The target is a DUF4158 domain-containing protein from Pseudomonas amygdali, and the sequence used may be just one domain of it.

Target: MTQTWSEADVEDLWLLQPDEISLLPGRFDKSRLGFALQFKFRQVYGRYPEQLDEIASPVITGLAKQVGVDESTLSMYVFDSRQGQRHRKAIRHFLGYQLPTGKVNRPGFLGDSNL

Starting minibinder, 73 residues: QEEEEEEAEEREELYIASFRLLVRLYQRLPPEGRPILRRLRKGVRQAYRQGDLEAQRRQLAILEAMLEEVERQ

This is the structural model for those sequences.
Amino acid sequence: MTQTWSEADVEDLWLLQPDEISLLPGRFDKSRLGFALQFKFRQVYGRYPEQLDEIASPVITGLAKQVGVDESTLSMYVFDSRQGQRHRKAIRHFLGYQLPTGKVNRPGFLGDSNL
Amino acid sequence: QEEEEEEAEEREELYIASFRLLVRLYQRLPPEGRPILRRLRKGVRQAYRQGDLEAQRRQLAILEAMLEEVERQ
């Protein structure tokens, strides 16, 4: 059930805000795009993606450009894997505790930790 | 401790609910409505960033009312 998104709607709804970019795995982490996709998918649909074909190509392309990684890094990212589940936990932590203030522990760390 | 966890869950729930309604409005309104939707998006984000649950509830109520009006037409 893939929806069509205009370029403007991708920019408004799917691209990360500056404070959200700081939450991502580091620039050389191959999971950076997968994390970003789960993060915005959660916001747009209220749930996490299970497969890549749930996400429209313009969204993938736009986020890949924004976060500075190649789309091909997704070939090794499985949303419902141990890594993907750790990312979901981290996303829930950041969305609940304090995403934009910088007073909480680093957003890219484990979700239940006191980090 | 339990109160902080409950507040964190409510902050997330309010933000996700607000964003989902915003998405529905983007899908229902014509391009001429985009400036209004960007203003609403900014309000949703601002309330969330401030950690102000009352402000988040107000933003959600605004979005609910607007979507109800759009769906009536």

The site is mostly helical, with nonpolar residues such as target L13, V44 and L95 and acidic ones such as D9, D12, D19 and E20. The binder's helix 1 runs from target Y97 past Q43 to W5, while helix 2 offers arginines to the acids. Every structure and binding outcome here is computed, and none is measured.

## Variant 1: R34V and R41K

With R34V and R41K, predicted binding is stronger than that of the starting design. Both mutations lie in helix 2. Binder V34 gives up a salt bridge to target D9 and only grazes D12. Binder K41 keeps the hydrogen bond to the target D12 backbone but loses the arginine's packing and salt bridge there, while binder R49 gains packing against target D19. These contacts do not explain the gain. Both mutations carry forward into the incumbent, the best design so far.

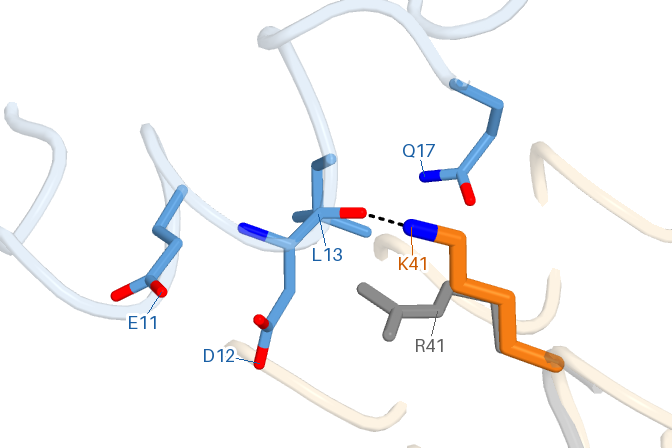
R41K beside target D12, L13 and Q17, with the old side chain gray, the new one orange and target residues blue. In every panel, a dashed line is a polar contact in that particular model; a bond that most other predictions lack is treated as absent in the text.

## Variant 2: F19D and R45M

Versus the incumbent, the F19D and R45M variant is probably a far weaker binder, and no reliable pose emerges. Binder F19, in helix 1, had rested against target L13, Q43 and V44, a largely nonpolar patch ill suited to a charged aspartate. Methionine cannot replace the salt bridges from binder R45 to target D19 and E20. Either loss could be responsible.

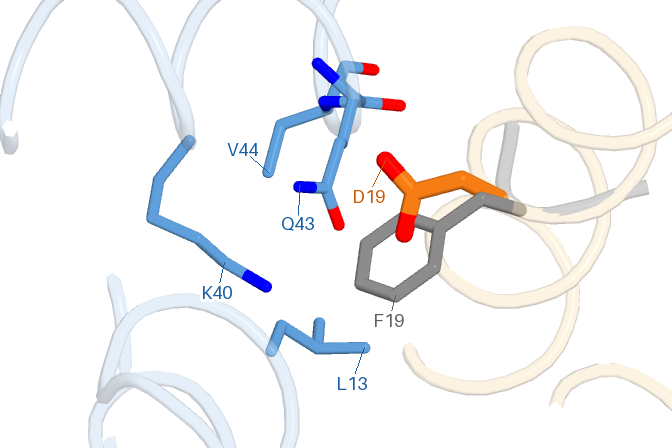
F19D overlaid on the incumbent's pose, near target L13, Q43 and V44.

## Variant 3: F19M and R20N

Once F19M and R20N are introduced, predicted binding falls sharply and the binder cannot be placed with confidence. Methionine is hydrophobic but lacks the flat face of binder F19, and asparagine is shorter than binder R20, which lay against target Y45. Hydrophobicity alone may not suffice at position 19, though the second mutation clouds that inference.

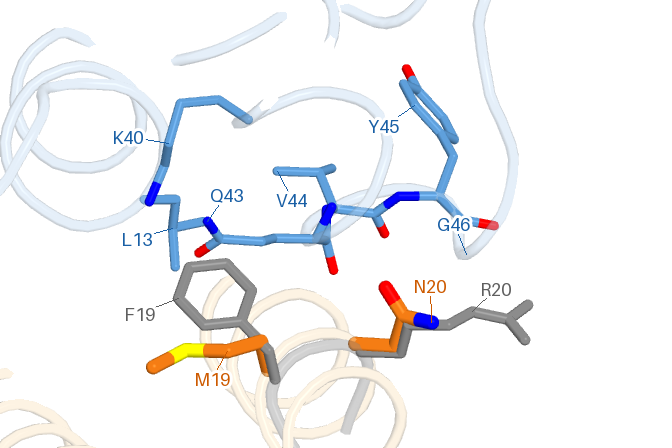
F19M and R20N overlaid on the incumbent's pose, near target L13, Q43, V44 and Y45.

## Variant 4: G33S and Y48A

Carrying G33S and Y48A, the binder is predicted to hold the target more tightly than the incumbent does. Binder position 33 has no lasting target contact before or after. Binder Y48, in helix 2, had packed and hydrogen-bonded at target L95 and Q98, whereas alanine sits against L99.

Binder Y15 and R49 also gain target L99, and R11 reaches P100, although Y15 loses its hydrogen bond to target Q43 and R49 its packing on D19. Removing the bulky ring may let this target segment settle against both helices, but a contribution from G33S cannot be excluded. This variant becomes the incumbent.

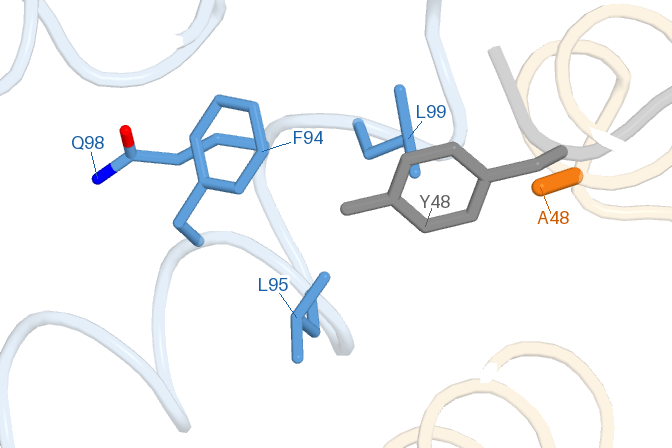
Y48A beside target F94, L95, Q98 and L99.

## Variant 5: V23A and Y26Q

For V23A and Y26Q, computed binding is much weaker than the incumbent's, and the pose changes. In helix 1, binder V23 had nestled against target W5, L13 and V44, while Y26 lay on D12 and L13 and hydrogen-bonded to D12. Neither replacement keeps a steady contact, suggesting that this end of the helix needs its nonpolar bulk.

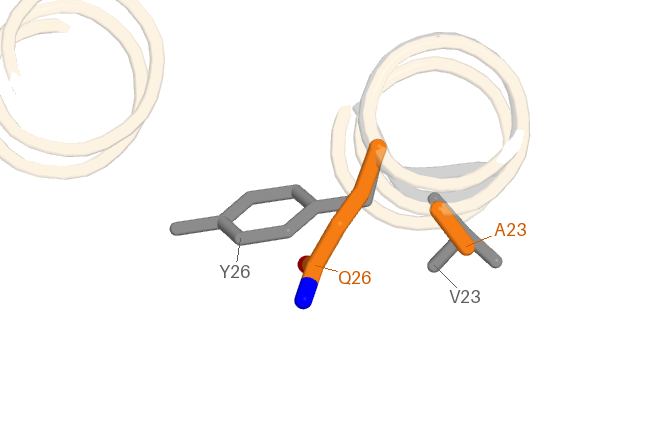
V23A and Y26Q, with the incumbent overlaid on the variant's pose and no target residue near enough to draw.

## Variant 6: S18F and F19G

Against the incumbent, S18F with F19G is expected to bind far more weakly, with no dependable pose. Glycine removes the side chain that covered target L13, Q43 and V44, and it can destabilize a helix. Binder S18 had no lasting target contact, so a ring moved there is probably badly placed to substitute.

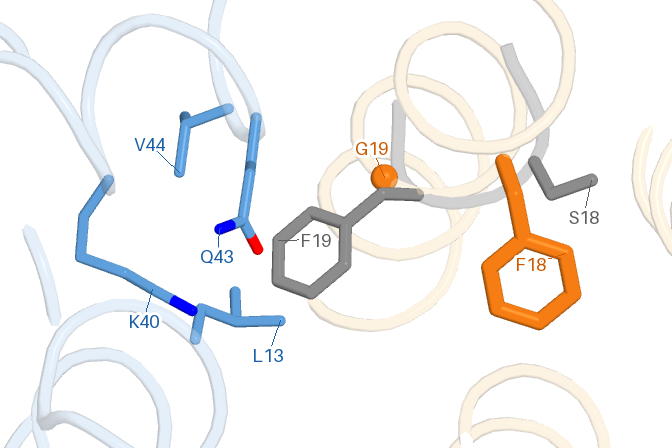
S18F and F19G overlaid on the incumbent's pose, near target L13, Q43 and V44.

## Variant 7: R45Y and R49L

After R45Y and R49L, the binder is predicted to bind less tightly. Binder Y45 touches target Q17 and L99 and hydrogen-bonds to D19, but the salt bridges to D19 and E20 are gone. Binder L49 keeps target L99 while losing its D19 salt bridge and the backbone hydrogen bond with T101. Binder Y15 regains its bond to target Q43, yet stripping both positive charges from beside the acidic pair probably costs more.

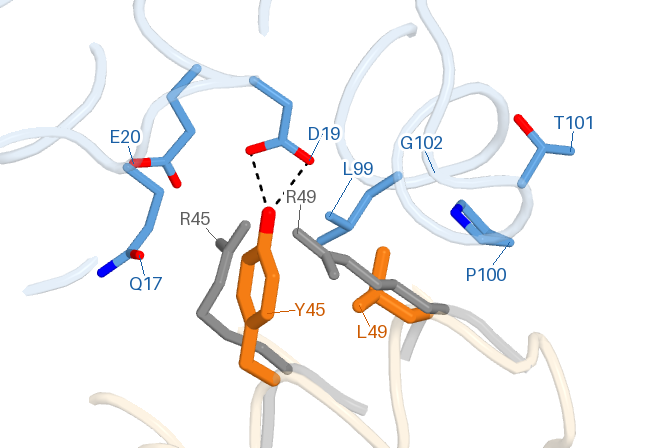
R45Y and R49L beside target Q17, D19, E20, L99 and T101.

## Variant 8: Q27L and R49H

Bearing Q27L and R49H, the binder forms a modelled interaction that roughly matches the incumbent's. Binder L27 packs against target Q3 and W5, which glutamine only brushed. Binder H49 stays on target L99 and hydrogen-bonds to its backbone, but loses the D19 salt bridge and the T101 bond. The changes may offset each other or both be minor. The incumbent stays.

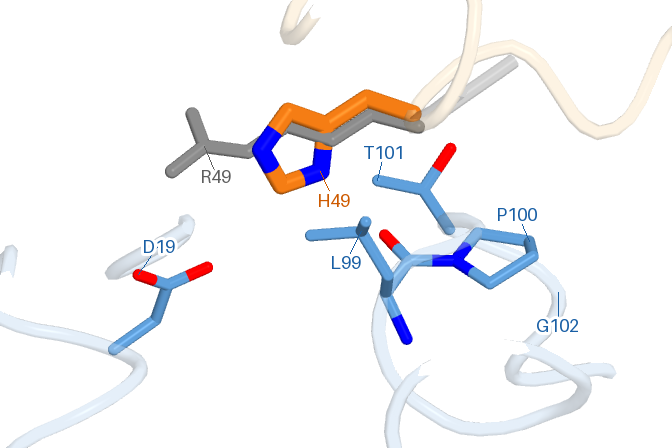
R49H beside target D19, L99, P100 and T101.

## Variant 9: F19L and A48S

For F19L and A48S, predicted binding is far below the incumbent's. The binder adopts another pose, with its L19 against target L110 and its S48, unlike the alanine on target L99, making no steady contact. Leucine may fill the original patch less well than a ring, but the polar serine could share the blame.

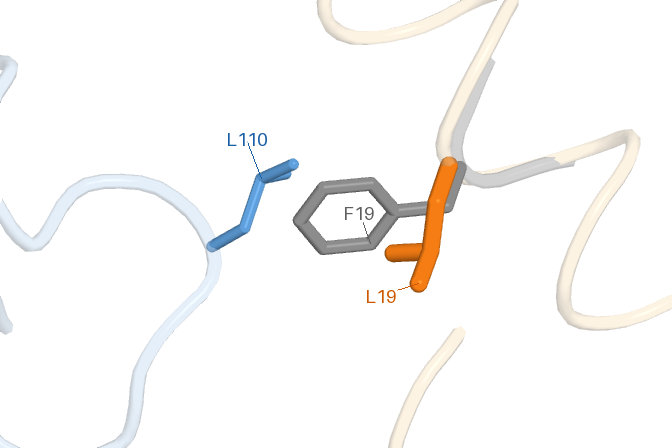
F19L beside target L110, with the incumbent overlaid on the variant's pose.

## Variant 10: Y26R and R45E

Compared with the incumbent, the Y26R and R45E variant is probably the weaker binder. Binder R26 still packs against target D12 and L13, forms salt bridges with D9 and D12, and hydrogen-bonds to the A8 backbone. Binder I16 also gains target L95. However, binder E45 scarcely reaches target Q17 and puts a negative charge where arginine paired with D19 and E20. That reversal is the likelier cause, though it is not tested alone.

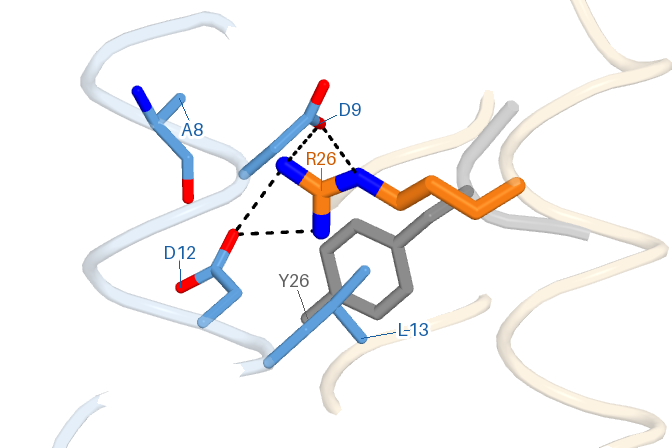
Y26R beside target A8, D9, D12 and L13.

## Variant 11: F19H and A48L

Once F19H and A48L are in place, predicted binding is neither tighter nor weaker. Binder H19 retains the packing against target L13, Q43 and V44 and adds a hydrogen bond to the L13 backbone, which suggests that a flat ring is what this patch needs.

Binder L48 moves from target L99 to L95 and Q98. Binder Y15 and R49 lose L99 too, R11 loses target P100, and Y15 recovers its bond to target Q43. This resembles the arrangement with Y48, so bulk at position 48 seems to hold L99 away. Neither mutation is kept.

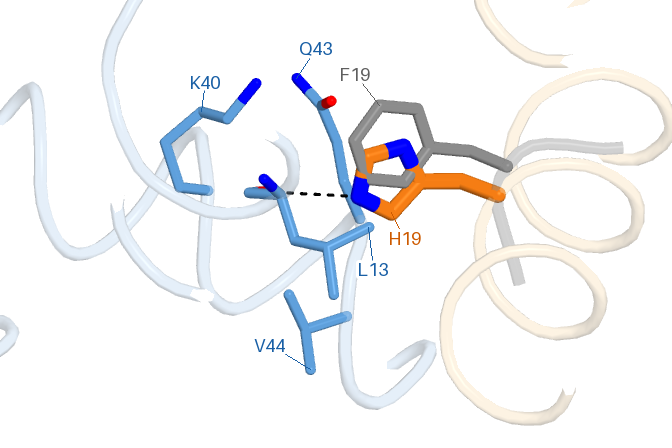
F19H beside target L13, K40, Q43 and V44.

## Variant 12: E5K and R49Q

With E5K and R49Q, the computed interaction is about as strong as the incumbent's. Binder position 5 only skims target Y97 with either charge. Binder Q49 keeps target L99 but loses the D19 salt bridge and the T101 bond. As with histidine, those links appear dispensable while binder R45 remains. The incumbent is unchanged.

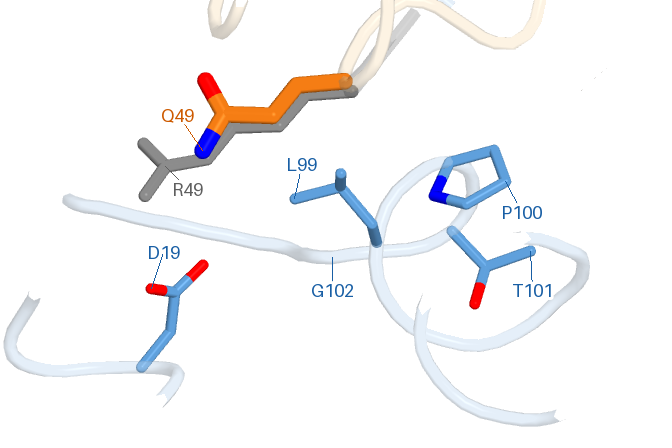
R49Q beside target D19, L99, P100 and T101.

## Variant 13: F19L and R49Y

For F19L and R49Y, expected binding is far weaker than the incumbent's, and no credible pose is found. Tyrosine cannot form the salt bridge from binder R49 to target D19, but other variants lose that with little effect. Leucine at binder position 19 has now fared badly with different partners, making the missing ring the likelier cause.

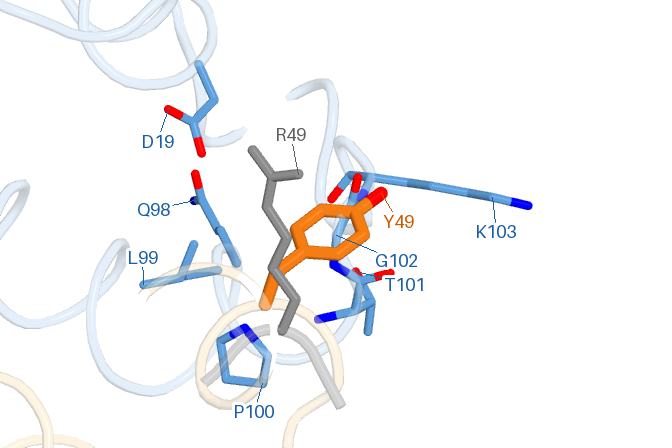
R49Y overlaid on the incumbent's pose, near target D19, L99 and T101.

## Variant 14: F19V and V23M

Next to the incumbent, F19V with V23M probably binds much more weakly. The original binder residues, a helical turn apart, shared target L13 and V44. Both replacements lie against target F109 in a different pose. A longer side chain at 23 apparently cannot make up for a smaller one at 19.

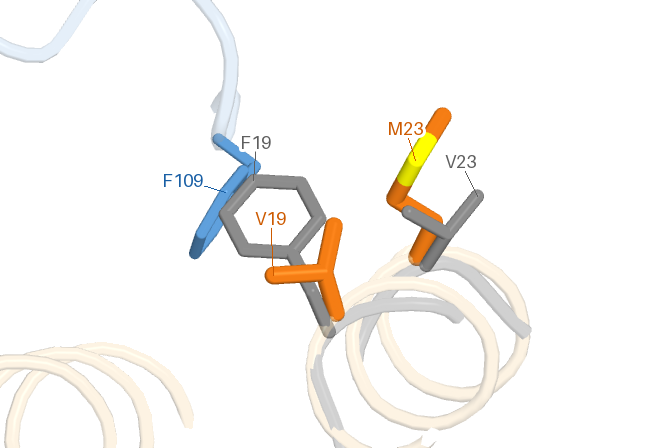
F19V and V23M beside target F109, with the incumbent overlaid on the variant's pose.

## Variant 15: R11M and R20Y

When R11M and R20Y are introduced, predicted binding weakens. Binder M11 keeps target P100, but its side chain cannot donate the arginine's hydrogen bond to the G96 backbone. Binder Y20 keeps target Y45 but loses G46. Binder Y15 regains its bond to target Q43, seemingly too little to offset the loss of these long, polar side chains.

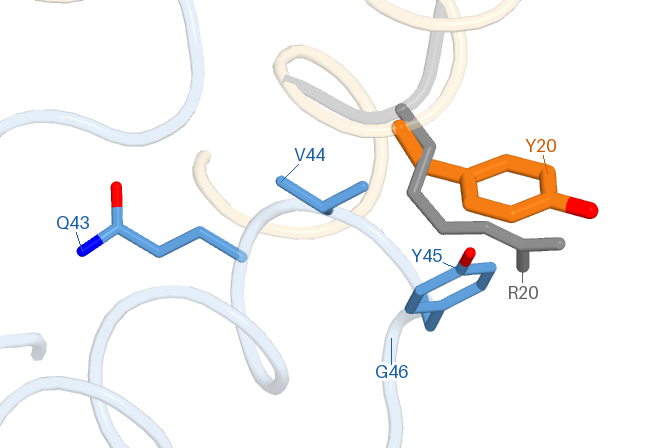
R20Y beside target Q43, V44, Y45 and G46.

## Variant 16: E4A and Y26V

Carrying E4A and Y26V, the binder makes a weaker modelled interaction than the incumbent. Binder A4 hardly reaches target Y97, against which glutamate packed. Binder V26 retains target L13 but loses both the packing and the hydrogen bond at D12. Each shortens a contacting side chain, so either could account for the decline.

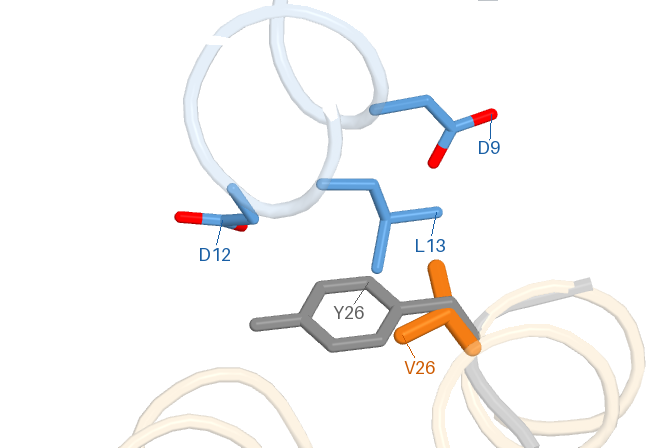
Y26V beside target D9, D12 and L13.

## Variant 17: E12Q and F19S

For E12Q and F19S, predicted binding is much weaker than the incumbent's, and the pose is left unresolved. Glutamine removes the charge with which binder E12, packed against target R92 and L95, paired with R42. Serine is small and polar where binder F19 covered target L13, Q43 and V44. The missing ring could explain the result by itself, leaving the salt bridge's value uncertain.

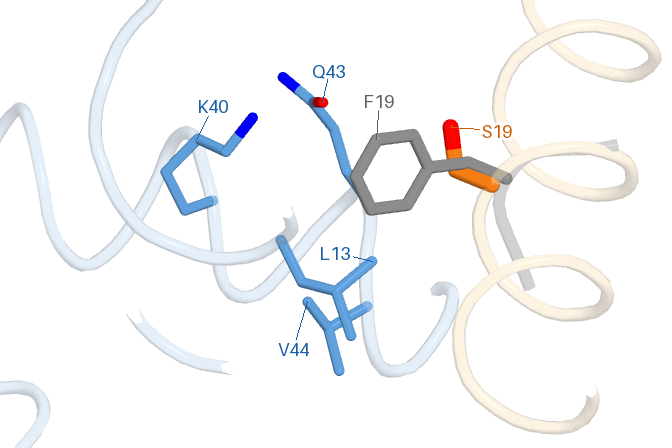
F19S overlaid on the incumbent's pose, near target L13, Q43 and V44.

## What the predictions favor

The best design is variant 4, which carries G33S, R34V, R41K and Y48A. It is predicted to bind far better than the starting design, with a confidently modelled interface.

Final sequence: QEEEEEEAEEREELYIASFRLLVRLYQRLPPESVPILRRLKKGVRQAARQGDLEAQRRQLAILEAMLEEVERQ

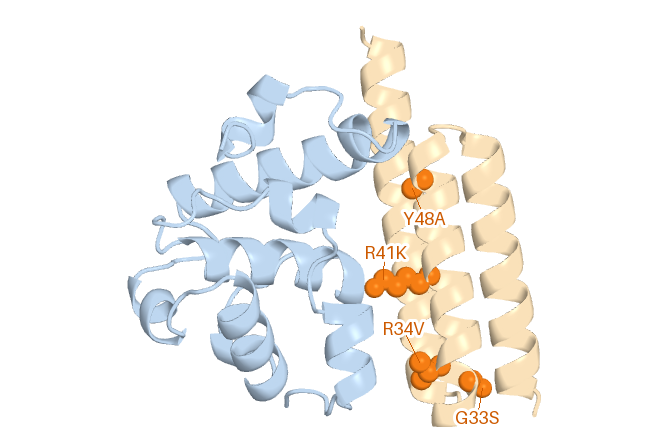
The final complex, with the target pale blue, the binder pale orange and side chains that differ from the start as orange spheres.

Because mutations always come in pairs, preferences at single positions are inferences. The clearest is for an aromatic ring at binder position 19, against target L13, Q43 and V44. Phenylalanine serves and histidine appears tolerated, while every nonaromatic replacement accompanies a large predicted loss. Beside it, the predictions favor a compact hydrophobe such as V23 against target W5, and a long side chain such as Y26 that covers target L13 and hydrogen-bonds to D12.

On helix 2, they favor a positive charge at position 45 facing target D19 and E20, and alanine at 48, which seems to make room for target L99. Binder position 49 appears more permissive, and the salt bridges of the original R34 and R41 look unnecessary. Binder R11 and R20 are worth retaining. So are E12, Y15, I16 and R38, which engage target R42, Q43, L95 and D12, though their importance is not established.

The predictions argue against losing the ring at binder position 19, shrinking 23 and 26, or placing an acid at 45. New contacts alone are a poor guide, since several variants add hydrogen bonds or salt bridges with no predicted gain.